The target is a PIN domain protein from Methanobacteriaceae: MIFADSSFLIAYFNENDQWHKQSLKVAMLIKNREKVISNLIISETVTNIGSLLRGKAGNITYNHLIKNYHVIYDNKIRSNNAMKIYLKYDGGLSLADSLSIQIMNEQNITEIASFDSDFDKVKKSKGFFNLRRSSIF

The starting design is a 69-residue minibinder: MVKFSDESMILILKFLSLILKDERADKEEVEEFEELLEEVKKAIDDNDTDNKELKELVEENFEEIKKKK

Folding the sequences together gives this model.
Amino acid sequence: MIFADSSFLIAYFNENDQWHKQSLKVAMLIKNREKVISNLIISETVTNIGSLLRGKAGNITYNHLIKNYHVIYDNKIRSNNAMKIYLKYDGGLSLADSLSIQIMNEQNITEIASFDSDFDKVKKSKGFFNLRRSSIF
Amino acid sequence: MVKFSDESMILILKFLSLILKDERADKEEVEEFEELLEEVKKAIDDNDTDNKELKELVEENFEEIKKKK
Repeated sequence: MIFADSSFLIAYFNENDQWHKQSLKVAMLIKNREKVISNLIISETVTNIGSLLRGKAGNITYNHLIKNYHVIYDNKIRSNNAMKIYLKYDGGLSLADSLSIQIMNEQNITEIASFDSDFDKVKKSKGFFNLRRSSIF
Repeated sequence: MVKFSDESMILILKFLSLILKDERADKEEVEEFEELLEEVKKAIDDNDTDNKELKELVEENFEEIKKKK
């Protein structure tokens, strides 16, 4: 399994994103992998694409994500544990990034498709294809 | 429909092209894609644009929809 964050997904759906070409390469490399996202990643991605393009494009993005990704939904216990991660990094990770790390820990996922440098705080890795092995907290 | 710039419409058409080429769509999804494409075509006609790239992208997306049907 591999986790995907909103920076990867936004780059994939937006040709004008600086990471678009790289996101296409990452998508090819992971096409046969089970891909995991959270409901917060859906929220961020759909909101961004719908604001950038149109609400109908946001709806198309939503339908694509629920069809092609395994979605793990938040709950009260998971949110509380994600908040411990948020505090561990003193708010240096967003709550959405902290939830992503929490889910990765729960599912024993060590790899993330991301272009967000904030994940470098968790484990040092290179930028464009950000397949990370997380040493989890 | 809110008026969009030519650049925004080009971006929407390229988004549709990416989705139409890479995904098997069911009947309901093809209808959603077609509805969005028709809205963009109407905006092009209402703006009376001569933008060649826009017109070519609209035709390409209609051809992709035909392949899905």

The site on the target is mostly helical. Y12, F13, I49, L52, L53, A57 and I60 provide nonpolar surface, bordered by E15, N16, R54, K56, N59, N63, H64 and K67. The binder faces it with its first two helices and nearby loops. All structures and outcomes here come from computation, not experiment. Each design alters the parent sequence, meaning the best one so far.

## Design 1: F4V, F15L

The binder's loop residue F4 rests on target R54, while F15 in helix 1 lies against target F13, L53, A57 and I60. With F4V and F15L, predicted binding is far lower. No reliable pose emerges, and either lost ring could be responsible.

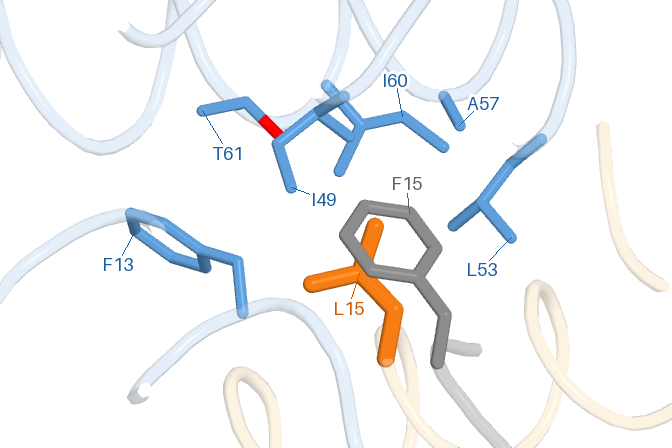
F15L near target F13, L53, A57 and I60, with the old side chain gray, the new one orange and target residues blue. Here and below, any dashes link polar atoms that lie close in one sampled model; the description keeps to bonds found in a majority of the models.

## Design 2: K14Y, E23L, F33W

K14 forms a salt bridge with target E15, loop residue E23 hydrogen-bonds to target H64, and F33 in helix 2 touches target I60. Computed affinity after these changes stands far below the parent's. Two charges go and a ring grows, but without a dependable pose their effects cannot be separated.

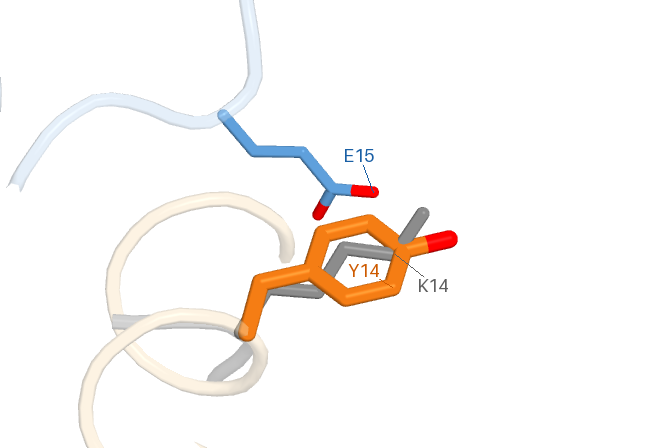
K14Y and target E15, with the variant overlaid on the earlier pose.

## Design 3: L11Q, I12V

In helix 1, L11 contacts target L52 and L53, and I12 contacts target L53 and R54. This variant brings no appreciable predicted gain or loss. Both replacements still meet L53, and Q11 reaches target N16, which may explain the tolerance.

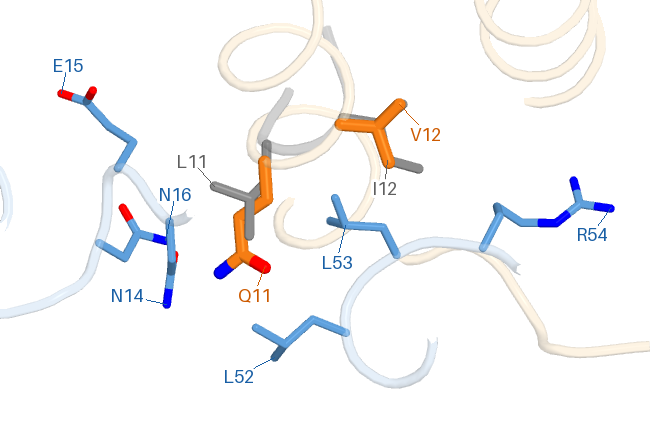
L11Q and I12V near target N16, L52, L53 and R54.

## Design 4: I19K

I19 in helix 1 sits against target F13 and I60. For predicted binding, I19K is severely detrimental. The model finds no convincing pose, probably because burying a charge against these nonpolar side chains is costly.

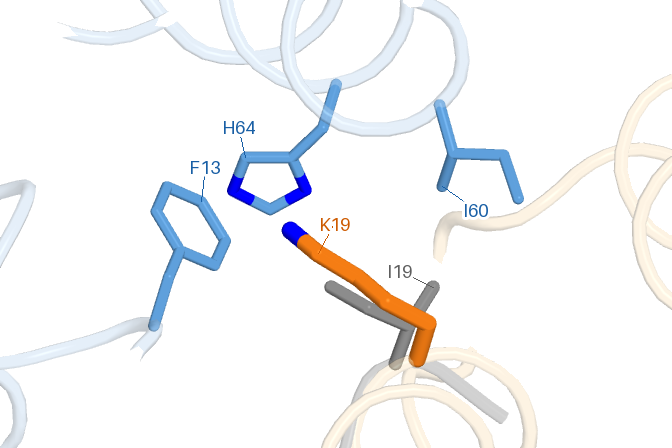
I19K, overlaid on the earlier pose, near target F13, I60 and H64.

## Design 5: F4V, L18F, L36E

F4 touches target R54, L18 in helix 1 touches target Y12, and L36 in helix 2 covers target R54, K56 and A57. Against the parent, this design is predicted to lose heavily. Its placement is uncertain. Charge at 36 is a plausible cause, but so is F4V, shared with design 1.

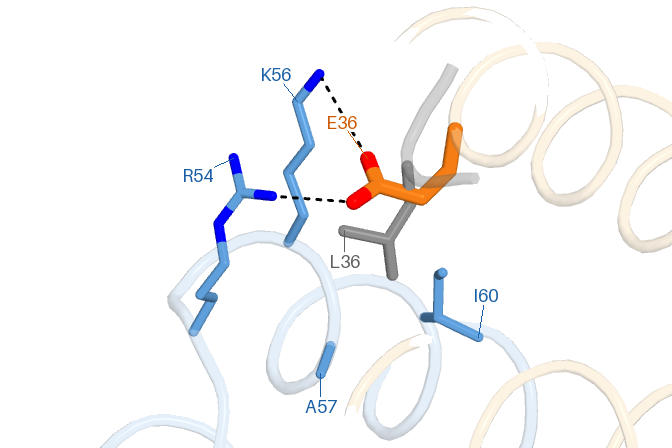
L36E near target R54, K56, A57 and I60.

## Design 6: S8Q

S8 in helix 1 makes no consistent target contact. For S8Q, predicted binding is much higher, and the change is carried forward. Q8 hydrogen-bonds to the backbone of target L52 and leans on target R54. Glutamine apparently spans a gap that serine cannot, outweighing the contacts that binder L36 and E39 lose with R54.

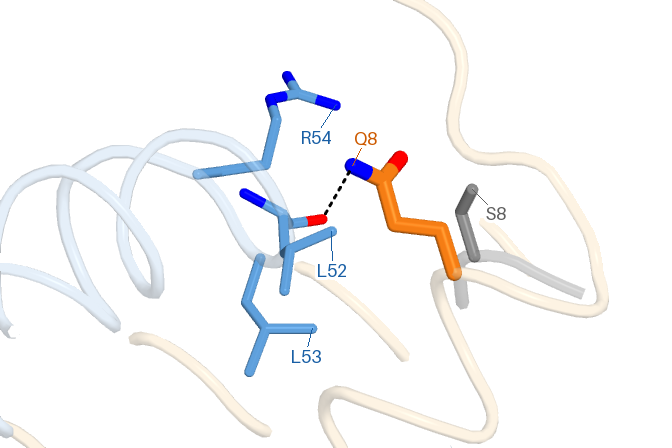
S8Q beside target L52, L53 and R54.

## Design 7: F4Y, E32L

F4 lies on target R54, while E32 in helix 2 hydrogen-bonds to target N59 and N63 and touches I60. Modelled affinity now stands above the parent's, so both changes stay. Y4 preserves the R54 contact, and L32 nestles against N59 and I60. Leucine may suit that partly nonpolar surface better than a carboxylate, though neither change is tested alone.

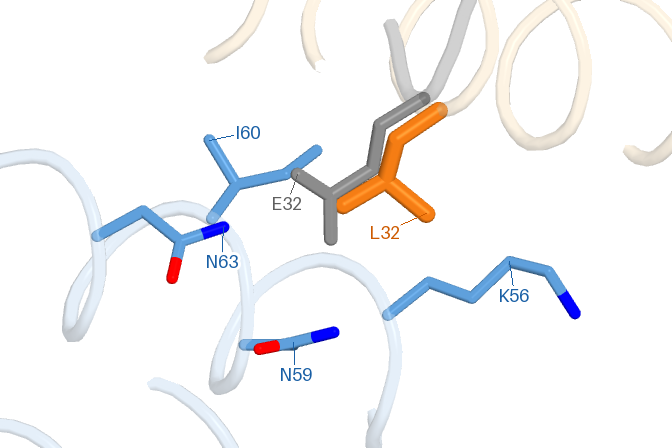
E32L beside target N59, I60 and N63.

## Design 8: L18I, R24N

L18 meets target Y12 and F13, and the binder's loop residue R24 hydrogen-bonds through its backbone to target K67. The variant is predicted to bind about as well, and the parent stays. I18 retains only Y12, while N24 keeps the K67 bond, which needs no particular side chain.

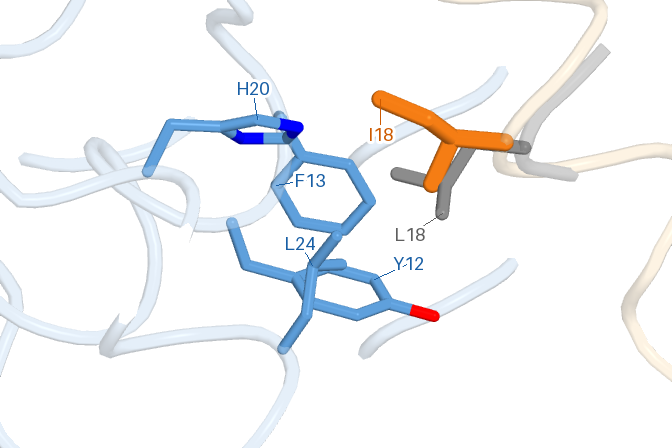
L18I near target Y12 and F13.

## Design 9: L36R

L36 now rests on target K56 and A57. As far as predicted binding goes, L36R is very harmful. No trustworthy pose remains. Repulsion from K56 could contribute, but glutamate also appears here in a poor design, so the simpler inference is that this spot prefers nonpolar packing.

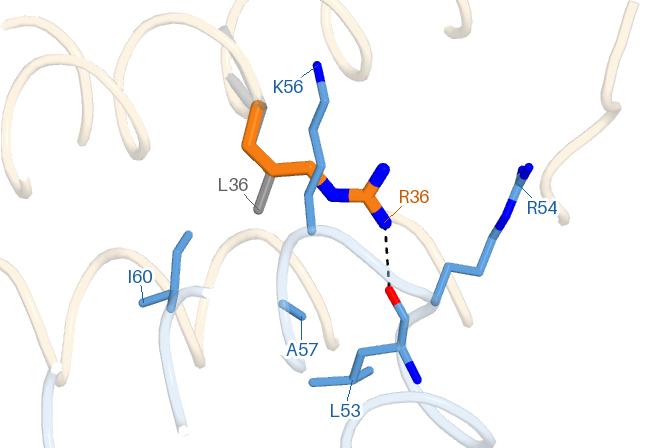
L36R near target R54, K56, A57 and I60.

## Design 10: L18V, E23L, L32I

L18 touches target Y12 and F13, E23 makes polar bonds to target H64 and K67, and L32 contacts target N59 and I60. The design likely loses to the parent by a wide margin. V18 keeps only Y12, I32 only I60, and L23 merely rests on H64. E23L also features in design 2, making its lost polar bonds a suspect, though an unproven one.

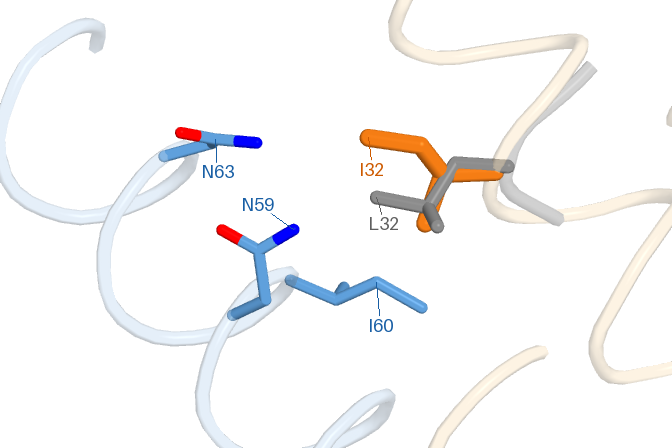
L32I near target N59, I60 and N63.

## Design 11: I10R, I19L, R24D

I10 in helix 1 has no stable target partner, I19 touches target F13, I60 and H64, and R24's backbone binds target K67. Predicted binding is higher, and all three changes join the parent sequence. R10 pairs with target E15 and hydrogen-bonds to N16, while L19 retains only H64. D24 keeps the backbone bond, and binder D26 gains a salt bridge to K67. Better charge matching may help, but no single change can claim the credit.

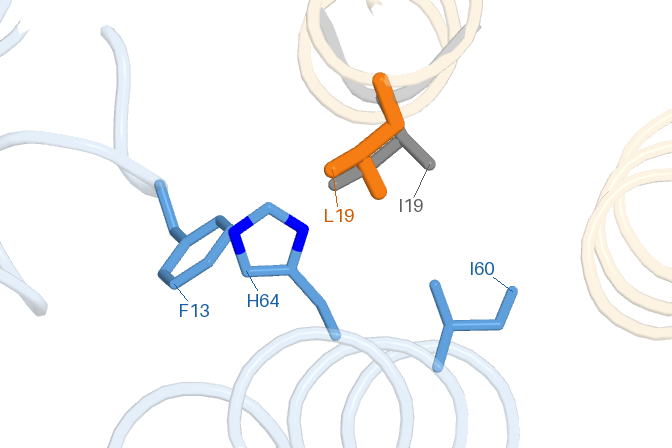
I19L near target F13, I60 and H64.

## Design 12: R10I, F33I

R10 engages target E15 and N16, and F33 touches target I60. Computed affinity after these changes is roughly level with the parent's, which is retained. I10 loses both partners, while I33 still meets I60. R10's bonds therefore look dispensable, unless packing gained by binder L11 and L19 compensates.

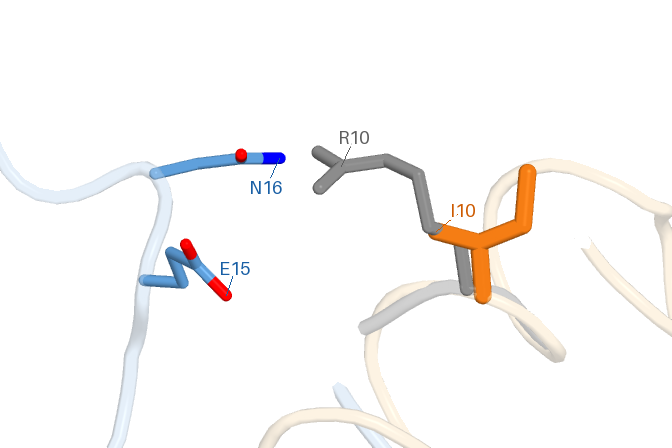
R10I near target E15 and N16.

## Design 13: Y4D, K14Y, F15I

Y4 lies on target R54, K14 pairs with target E15, and F15 spans target F13, L53, A57 and I60. The variant is predicted to bind worse and is dropped. D4 forms a salt bridge with R54, Y14 trades its own for packing on E15 and a hydrogen bond to target H20, and I15 reaches only F13. The new bonds apparently fall short of offsetting the combined losses.

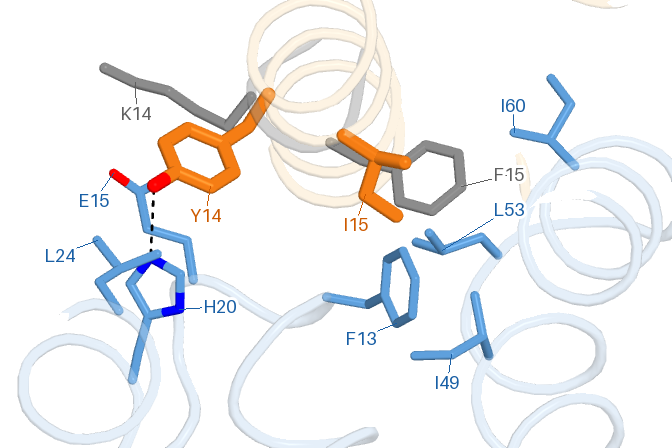
F15I and K14Y near target F13, E15, H20, L53 and I60.

## Design 14: D22N

D22, at the end of helix 1, only grazes target H64 and N68. For predicted binding, D22N is beneficial, and it is kept. N22 itself just brushes target Y12 and L24, but binder E23 gains contacts with target Y12 and H64, and L18 regains target F13. Removing a charge may let this acidic turn settle more closely.

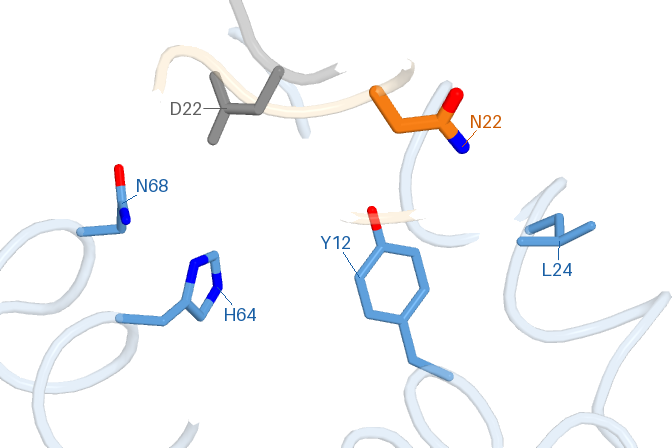
D22N among target Y12, L24, H64 and N68.

## Design 15: E7L, L18N

E7 in helix 1 hydrogen-bonds to target N16, and L18 contacts target Y12 and F13. This design likely ties with the parent, which stays. L7 scarcely reaches N16, while N18 touches Y12 and hydrogen-bonds to its backbone, perhaps making up for lost packing.

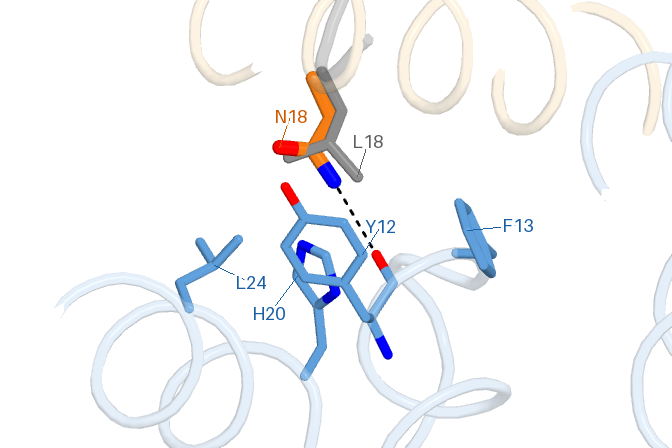
L18N near target Y12 and F13.

## Design 16: L11I, L18M, N22D

L11 touches target N16 and L53, L18 touches target Y12 and F13, and N22 skims target Y12 and L24. Predicted binding is lower with these changes. I11 and M18 keep the same partners, D22 has none, and binder K14 loses its salt bridge. Undoing D22N is a reasonable explanation, though the other changes may contribute.

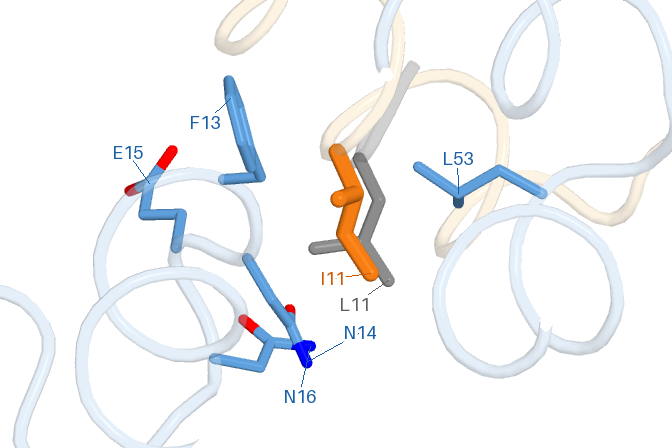
L11I near target F13, N16 and L53.

## Design 17: F15V

F15 contacts target F13, L53, A57 and I60. Modelled affinity after F15V stands about level with the parent's, which is retained. V15 reaches only F13, so the contacts do not readily explain the tie. The ring seems dispensable in this parent, which cautions against blaming position 15 alone for designs 1 and 13.

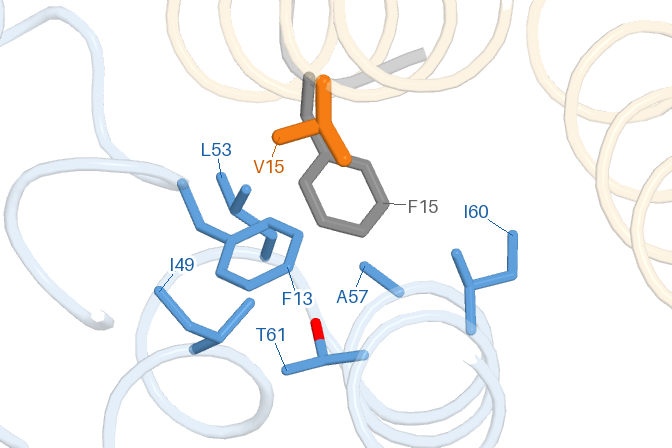
F15V near target F13, L53, A57 and I60.

## What this target wants

The best design overall is design 14, carrying F4Y, S8Q, I10R, I19L, D22N, R24D and E32L: MVKYSDEQMRLILKFLSLLLKNEDADKEEVELFEELLEEVKKAIDDNDTDNKELKELVEENFEEIKKKK

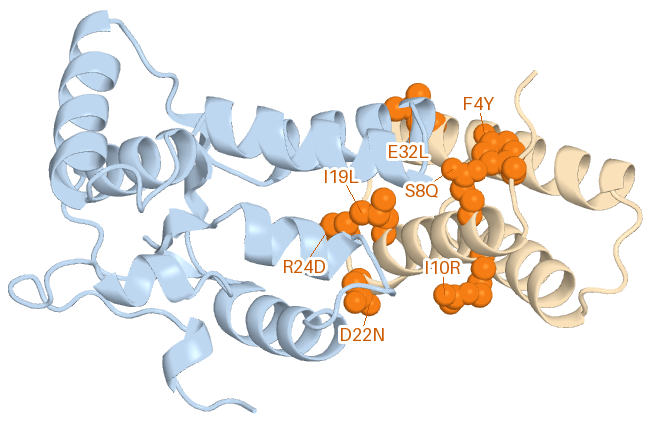
The final complex, with the target pale blue, the binder pale orange and side chains that differ from the start as orange spheres.

Its modelled interface is confident, and its predicted binding is far better than at the start.

The predictions favor nonpolar side chains at binder positions 19 and 36, within a broader surface where 11, 12, 15, 18, 32 and 33 cover target Y12, F13, L53 and I60. Positions 11, 12, 15, 18 and 33 each accept some substitution. The clearest gains come from glutamine at 8, reaching the backbone of target L52, and neutral asparagine at 22.

With less certainty, since they come from combined changes, the predictions favor an aromatic at 4 against target R54, leucine at 32, lysine at 14 opposite target E15, glutamate at 23 near target H64, and acidic residues around target K67. Above all, they argue against charge at 19 or 36, where I19K and L36R each suffice to disrupt the modelled complex.